# A minibinder against a Hymenobacter DUF1905 domain-containing protein

The target was a DUF1905 domain-containing protein from Hymenobacter.

Target sequence: MTTPSPTASEQTFDAQLELHRSDGGVFLTIPFNVDEVYGQRGTLHVRGTIDGFPFRLPLTPTPEGEHILTVHKQIRNTIDKTWGETVHVVLTPDTEESVLEIPAELTNALAQNDLLAKFEQLSYAQRKEYAQWITRAKKYEKRAERVAEAIERIKIGRRFR

Starting binder: NNGRELMNKIISAIFKIIIYILAQLYLRAVAKGDEEKQELYREMFKETDRSESAFEAAVEAAQ

Predicted starting complex, target first:
């Protein structure tokens, strides 16, 4: 198997789960300079595993120049760990279309209409536009309207525009 | 429905308060080097997490 590029390589490390003093949240600190290693400043979306549990989450910058990864309750309950305990982390930047999470409403509607294959044949840019358009709607009814319109456009093969 | 929704919000807030208190007790135990209390509070936090998850699941199922 060929090695991925060094700047896009998977990183593997152990980290102690930490307690966020202000809100009781649980997080870990990334033990390397994320900006330097991945060549990107600010929030970096990553995917990987924590003790084998898969995740897709952002690395959030701190004022001290580090990055943290919040370890949500669902993950903690599944791996049976919390603050003060050490986890094994595997992660890589999530730079593919999977960074753009396709709304479950859209995925479900595509499946119900036998359009999953047709949607996957759209370009990444087109799929991204549909997902973002739907996600920008805050209200359920508006999201449902946009999903219905997306389905109709995909059925007839018209571009998003 | 409004009464149930308000009660659910109150219960959720109580979980957050419990989590915050356990977090503070844990930090104090760490500062004192009290490993027994560290383990106790960690286990209580895990129990609270599981209870909150069960509560959230029950609310979802009632919808």
């Amino acid at each position: 198997m060929t090695t991925p590029s060094p700047t896009a390589s998977e990183q593997t490390f152990d980290a102690q789960l930490e307690l966020h003093r202000s809100d009781g949240g649980v997080f870990l600190t990334i033990p390397f300079n994320v900006d330097e290693v991945y060549g990107q400043r600010g929030t970096l979306h990553v995917r990987g595993t924590i003790d084998g549990f898969p995740f897709r989450l952002p690395l959030t910058p701190t004022p001290e120049g580090e990055h943290i990864l919040t370890v949500h309750k669902q993950i903690r309950n599944t791996i049976d760990k919390t603050w003060g305990e050490t986890v094994h982390v595997v992660l890589t930047p999530d730079t593919e279309e999977s960074v753009l999470e396709i709304p479950a409403e859209l995925t479900n509607a595509l499946a119900q209409n036998d359009l999953l294959a047709k949607f996957e044949q759209l370009s990444y840019a087109q799929r991204k536009e549909y997902a973002q358009w739907i996600t920008r709607a805050k209200k359920y009814e508006k999201r449902a309207e946009r999903v219905a319109e997306a389905i109709e456009r995909i059925k007839i093969g018209r571009r998003f525009r | 429905n409004n009464g149930r929704e308000l009660m659910n919000k109150i219960i959720s807030a109580i979980f957050k308060i419990i989590i915050y208190i356990l977090a503070q007790l844990y930090l104090r135990a760490v500062a004192k080097g009290d490993e027994e209390k560290q383990e106790l509070y960690r286990e209580m936090f895990k129990e609270t997490d599981r209870s909150e998850s069960a509560f959230e699941a029950a609310v979802e199922a009632a919808q």

Every structure and binding effect here is a computational prediction, with no experimental measurement behind it.

## The two binder helices

The first design carried p.Arg28Glu, reversing a charge in the binder's helix 1, where Arg28 had no stable contact with the target. In simulations of the complex, the variant was predicted to bind more favorably than the starting binder and became the running best. Glu28 made no stable contact either, so the contacts did not explain the gain.

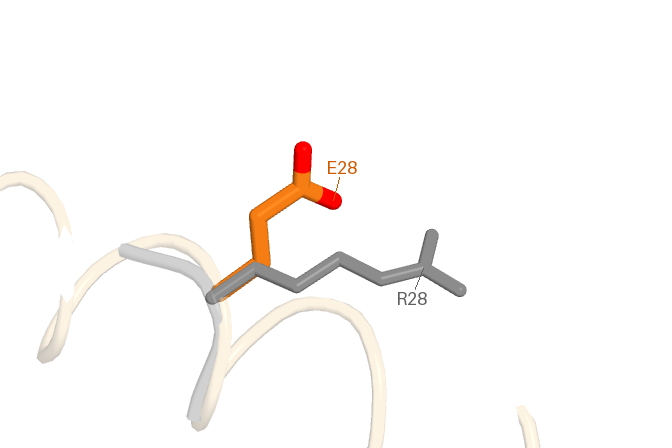
The p.Arg28Glu site, with no target residue near enough to draw; close-ups show old side chains in gray, new ones in orange and target residues in blue. In every panel, a dashed line is a polar contact in that particular model; some don't hold up in repeat predictions, and the text doesn't count them.

In helix 2, p.Phe45Gly removed a ring that lay against the target's Val26, Arg76, Thr82 and Trp83. The swap appeared favorable to predicted binding and was carried forward. Gly45 only grazed Trp83, but the binder's Tyr20 now met the target's Ser22, and its Leu22 met Trp83. Removing the ring may have let helix 1 settle closer.

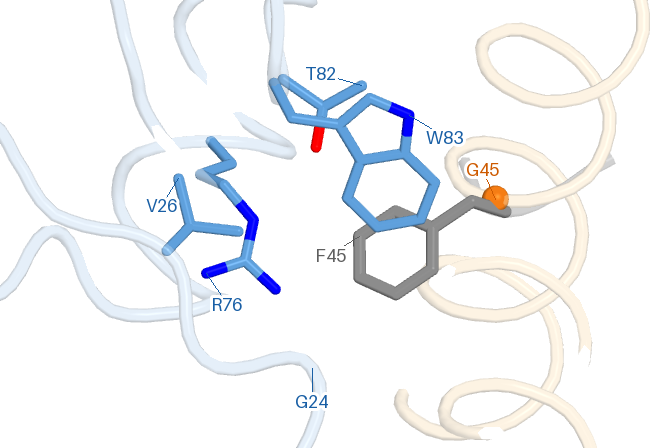
The p.Phe45Gly swap beside the target's Val26, Arg76, Thr82 and Trp83.

The next design combined p.Lys46Phe/p.Asp49Asn. Lys46 had formed salt bridges with the target's Asp80 and Glu85, hydrogen-bonded to the Asp80 backbone and rested on Lys81 and Thr82. Asp49 had paired with the target's Arg76 and touched Lys73. Introducing both swaps sharply lowered predicted affinity. The complex could no longer be modelled reliably, plausibly because neither neutral replacement could form a salt bridge, although their separate costs were unknown.

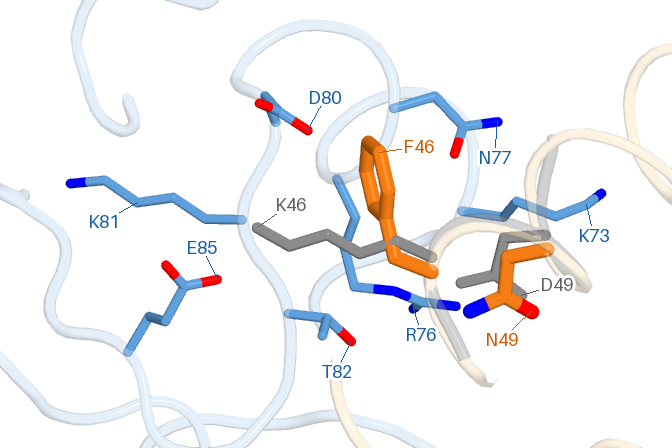
The p.Lys46Phe/p.Asp49Asn variant laid onto the earlier pose, near the target's Lys73, Arg76, Asp80 and Glu85.

The pair p.Ala23Pro/p.Ser53Asp altered both helices. Ala23 had sat against the target's Leu19, and Ser53 had hydrogen-bonded to its Asn77. Benchmarked against the running best, the variant ranked far lower for predicted binding. Pro23 reached the target's Leu19, Gly24 and Trp83, while Asp53 kept the Asn77 bond and paired with Lys73. However, the binder's Glu56 lost its own bridge to Lys73, and Tyr20 and Gln24 lost their contacts. Proline may have distorted helix 1, or Asp53 may have competed with Glu56.

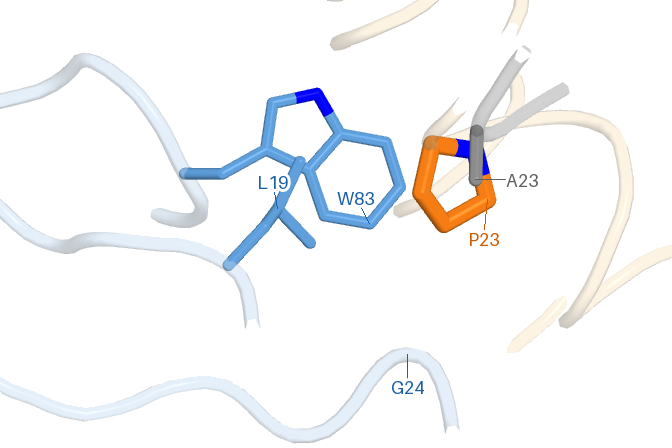
The p.Ala23Pro swap with the target's Leu19, Gly24 and Trp83.

## Helix 2 and its polar partners

The swap p.Tyr41Glu replaced a tyrosine that only brushed the target's Trp83. Introduced into this binder, it was a major setback for predicted binding, and no dependable pose emerged. So light a contact could hardly explain this. The ring may have supported the binder's own fold, or the new charge may have been unwelcome near the target's Asp80 and Glu85.

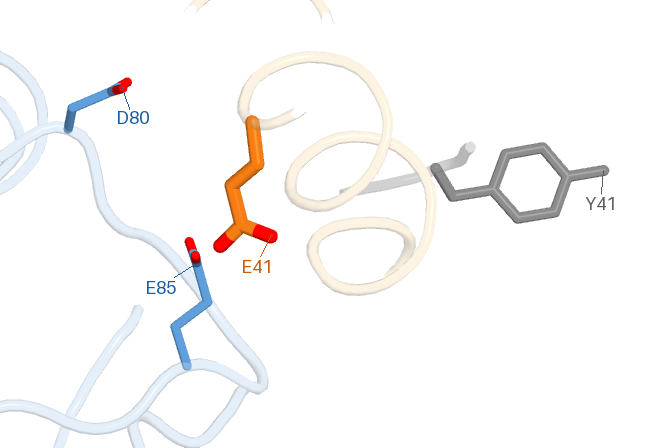
The p.Tyr41Glu variant laid onto the earlier pose, near the target's Asp80 and Glu85.

With p.Arg50Lys, one basic residue replaced another that had touched the target's Asn77 and bridged to Asp80. The computed consequence was roughly preserved binding, and the running best stood. Lys50 kept the bridge, though the Asn77 contact disappeared, as did the bridge from the binder's Lys46 to Asp80. Either positive side chain apparently served in this setting.

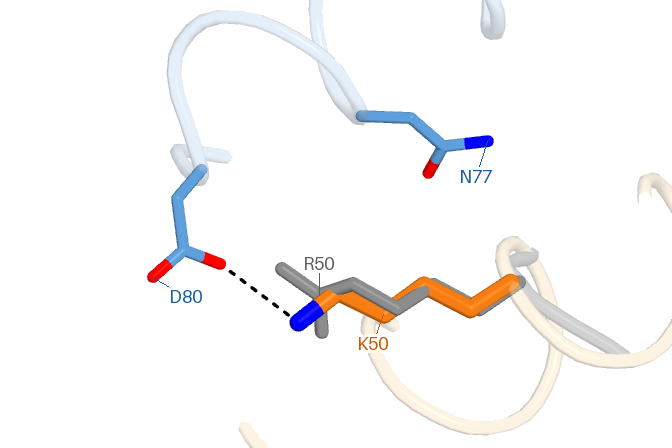
The p.Arg50Lys swap with the target's Asn77 and Asp80.

Next, p.Arg42Gly removed a side chain that lay along the target's Thr82 and Glu85 and hydrogen-bonded to the Trp83 backbone. In simulations, this variant was predicted to bind far less favorably than the running best. Gly42 barely reached Thr82 and Trp83. Because the swap came alone, it showed the predicted value of Arg42, whose long side chain probably supplied both packing and a positive charge near Glu85.

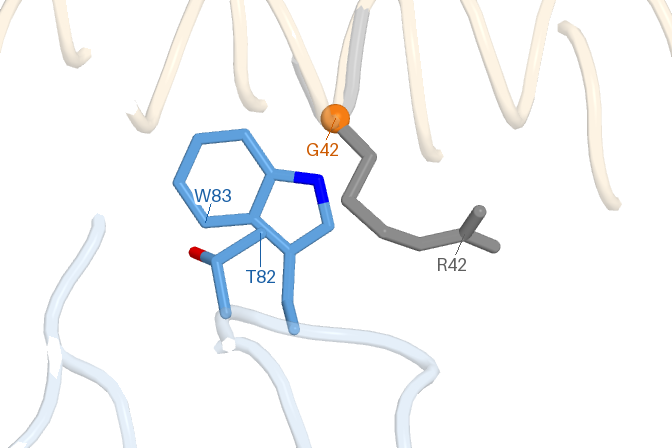
The p.Arg42Gly swap with the target's Thr82 and Trp83.

The swap p.Ser53Thr added a methyl group to the serine bonded to the target's Asn77. It seemed inconsequential for predicted binding and was not kept. Thr53 made the same hydrogen bond, suggesting that either small hydroxyl residue fitted. The binder's Arg42 lost its bond to the target's Trp83 backbone at little apparent cost, so that bond was probably not its main contribution.

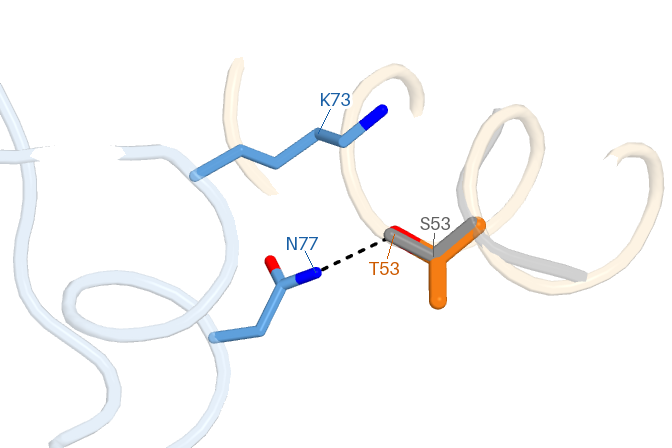
The p.Ser53Thr swap with the target's Lys73 and Asn77.

## Around the target's Leu19 and Trp83

In helix 1, p.Ala23Trp/p.Gln24Glu enlarged the alanine facing the target's Leu19 and charged the glutamine that hydrogen-bonded to its Arg21 backbone. Introducing the pair greatly lowered predicted affinity. Trp23 contacted the target's Leu19 and Trp83, but Glu24 found no steady partner, and the binder's Tyr20 and Leu27 lost their packing. The indole may have propped the helix away, and glutamate lacked the amide that could donate a bond to a backbone carbonyl.

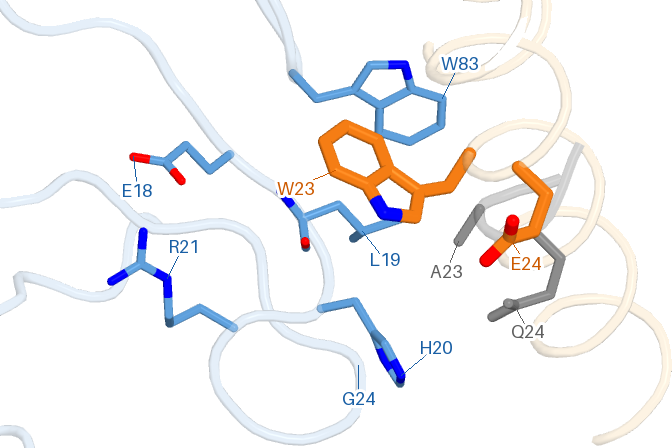
The p.Ala23Trp/p.Gln24Glu swaps near the target's Leu19, Arg21 and Trp83.

The design p.Gln24Leu/p.Leu27Glu changed the same glutamine, along with a leucine resting on the target's Leu19 and Arg21. Against the running best, it ranked lower for predicted binding. Glu27 gained a salt bridge to Arg21 but left Leu19, and Leu24 made no lasting contact. The binder's Tyr20 contact and Arg42 backbone bond also vanished. A new, probably exposed ion pair seemed not to repay the lost packing and hydrogen bonding.

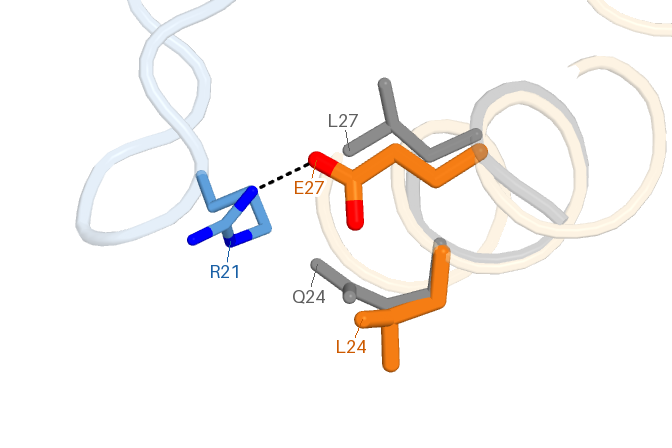
The p.Gln24Leu/p.Leu27Glu swaps with the target's Arg21.

In helix 2, p.Arg42Thr/p.Ser53Gly shortened the arginine spanning the target's Thr82, Trp83 and Glu85 and removed the hydroxyl bonded to Asn77. Together they were a setback for predicted binding. Thr42 bonded to the Trp83 backbone and touched Glu85 but lost Thr82, while Gly53 held nothing. The binder's Glu43 also came close to the target's Glu85, and Lys46 lost its bridge to Asp80. Lost contacts and repulsion between the acids could both have contributed.

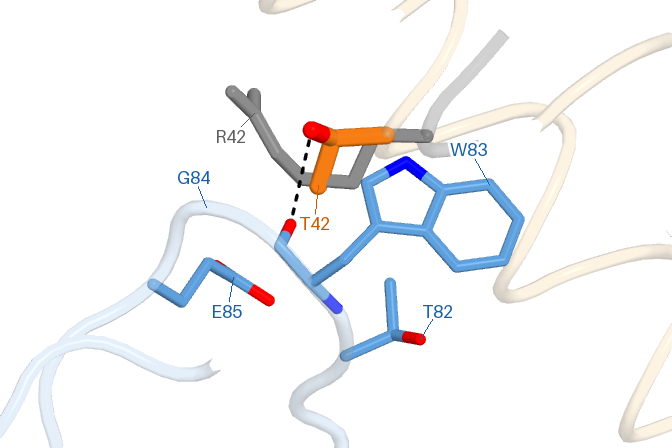
The p.Arg42Thr swap with the target's Thr82, Trp83 and Glu85.

The pair p.Tyr20His/p.Ala23Leu replaced the helix 1 residues touching the target's Ser22 and Leu19, respectively. The predicted consequence was much weaker binding. His20 met the target's Asp23 instead, and Leu23 touched Leu19 and Arg21, but the binder's Gln24 lost its backbone bond and Leu27 left Leu19. As with tryptophan, a larger residue at 23 may have displaced its neighbors, although His20 could have shared the blame.

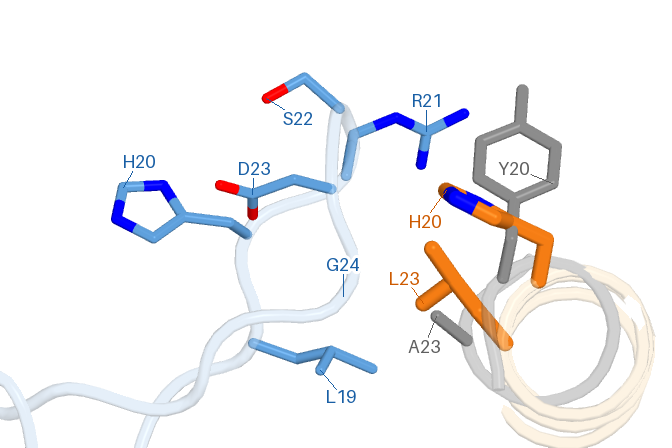
The p.Tyr20His/p.Ala23Leu swaps near the target's Leu19, Arg21, Ser22 and Asp23.

The design p.Ser12Gly/p.Gly45Lys changed a helix 1 serine with no steady target contact and the helix 2 glycine that grazed the target's Trp83. In simulations, it was predicted to bind more favorably and became the running best. Gly12 remained out of contact, while Lys45 lay against the target's Thr82 and Trp83 despite the like charge of nearby Arg76. The binder's Ala23 gained packing on Trp83 and Lys46 on Asp80, though Arg42 lost its backbone bond. A flexible lysine may have filled space that phenylalanine had crowded, but its effect was not separated from that of Gly12.

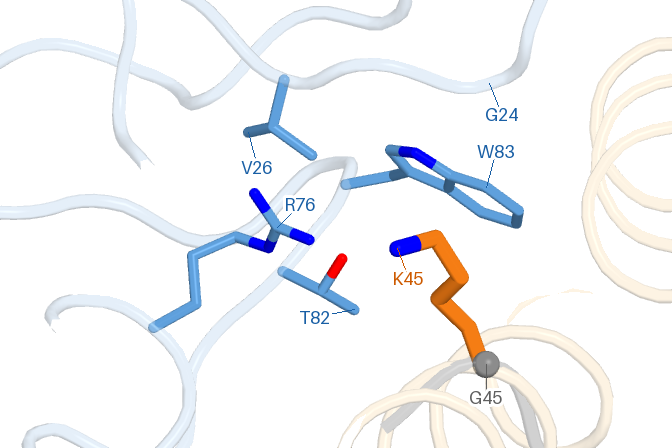
The p.Gly45Lys swap with the target's Val26, Arg76, Thr82 and Trp83.

Back in helix 1, p.Leu22Met/p.Ala23Asp altered two residues that touched the target's Trp83, with Ala23 also contacting Leu19. The pair appeared unfavorable to predicted binding. Asp23 kept Leu19 and hydrogen-bonded to Trp83, but Met22 only skimmed that residue. The binder's Tyr20 and Gln24 lost their contacts, and Tyr26 left the target's Leu19. Placing a carboxylate in this nonpolar patch may have cost more than its hydrogen bond returned.

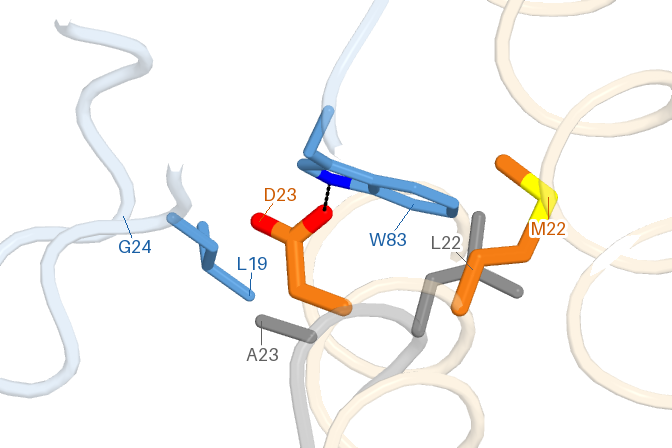
The p.Leu22Met/p.Ala23Asp swaps with the target's Leu19, Gly24 and Trp83.

## Along the target's Lys73 to Glu85 stretch

The swaps p.Lys45Leu/p.Arg50Lys replaced the lysine lying on the target's Thr82 and Trp83 and the arginine paired with Asp80. Introducing them lowered predicted affinity. Leu45 kept the packing and removed the like charge near Arg76, but Lys50 now formed no salt bridge, and the binder's Tyr26 left the target's Leu19. Since p.Arg50Lys alone had been neutral, branched leucine may have fitted less well, or Lys50 may have served less well in this new setting.

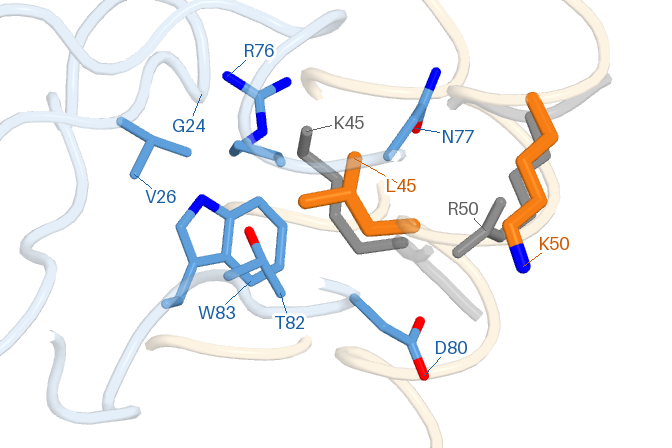
The p.Lys45Leu/p.Arg50Lys swaps near the target's Arg76, Asp80, Thr82 and Trp83.

With p.Arg42Phe/p.Glu52Arg, a ring replaced the arginine lying on the target's Thr82, Trp83 and Glu85, and the acid paired with Lys73 became basic. Compared with the running best, the variant ranked far lower for predicted binding. No trustworthy pose was obtained, so any explanation was tentative. Phe42 offered Glu85 no complementary charge, and Arg52 would be expected to repel Lys73.

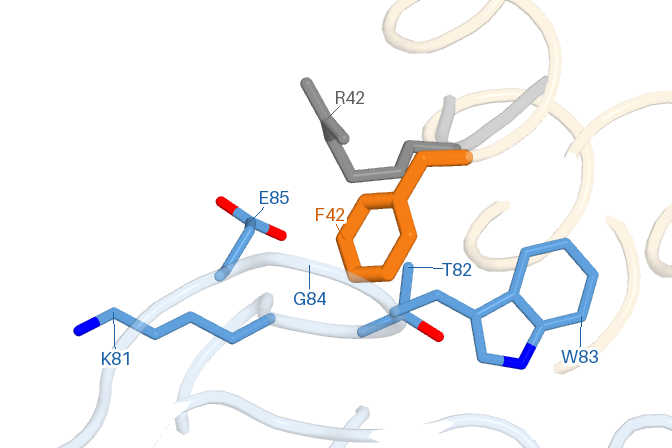
The p.Arg42Phe swap laid onto the earlier pose, near the target's Thr82, Trp83 and Glu85.

The design p.Ile19Trp/p.Ser53Asp changed a helix 1 isoleucine that lightly touched the target's Asp23, Gly24 and Trp83, and the serine bonded to Asn77. The combination was a large setback for predicted binding. Trp19 only brushed the target's Asp23, while Asp53 touched Lys73 and lost the Asn77 bond. The binder's Gln24 lost its backbone bond, and Tyr26 left the target's Leu19. Both designs containing Asp53 fared badly, but each also carried a potentially disruptive helix 1 swap.

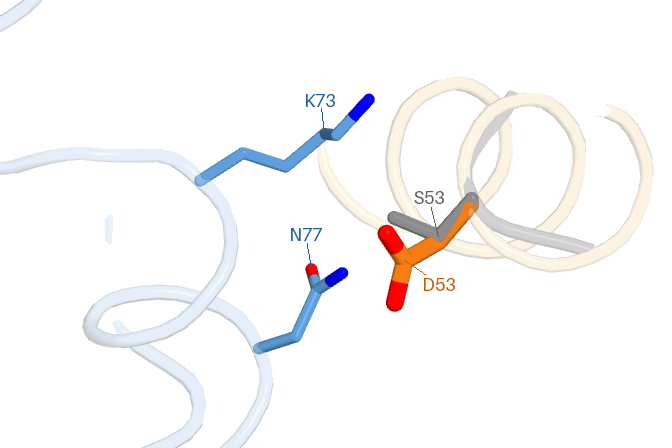
The p.Ser53Asp swap with the target's Lys73 and Asn77.

## The whole interface

The best design overall carried p.Ser12Gly/p.Arg28Glu/p.Phe45Lys. Its predicted binding was far better than the starting binder's, and its interface was modelled with confidence.

Final binder: NNGRELMNKIIGAIFKIIIYILAQLYLEAVAKGDEEKQELYREMKKETDRSESAFEAAVEAAQ

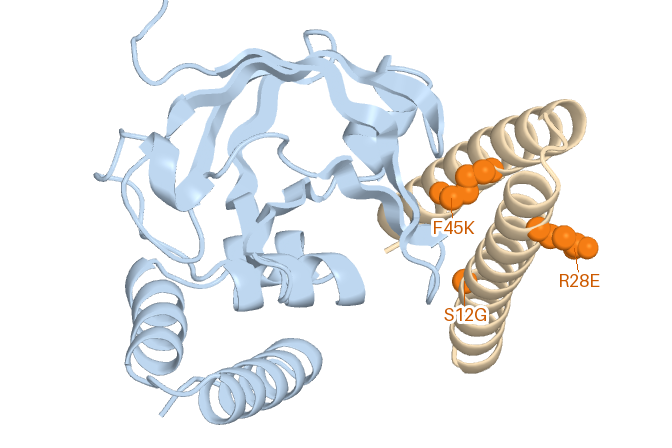
The final complex, with the target in pale blue, the binder in pale orange and side chains that differ from the start as orange spheres.

On helix 1, the predictions favored close nonpolar packing around the target's Leu19 and Trp83, supplied by the binder's Leu22, Ala23, Tyr26 and Leu27. Beside them, Tyr20 met the target's Ser22, and the Gln24 amide bonded to its Arg21 backbone. Position 23 seemed best kept small and uncharged, though every alternative came with a second swap.

On helix 2, they favored long basic side chains at 42, 46 and 50, facing the target's loop and strand from Asp80 to Glu85. Acids at 49, 52 and 56 answered the target's Arg76 and Lys73, and a small hydroxyl at 53 met Asn77. At 45, glycine outperformed phenylalanine, and flexible lysine featured in the best design. The binder's Tyr41 and Glu28 were also favored despite little or no direct contact.

The predictions argued against shortening Arg42, putting an acid at 41, removing or reversing the paired charges, and adding bulk or proline to the contact face of helix 1. A new contact was generally a poor trade when neighboring residues lost theirs.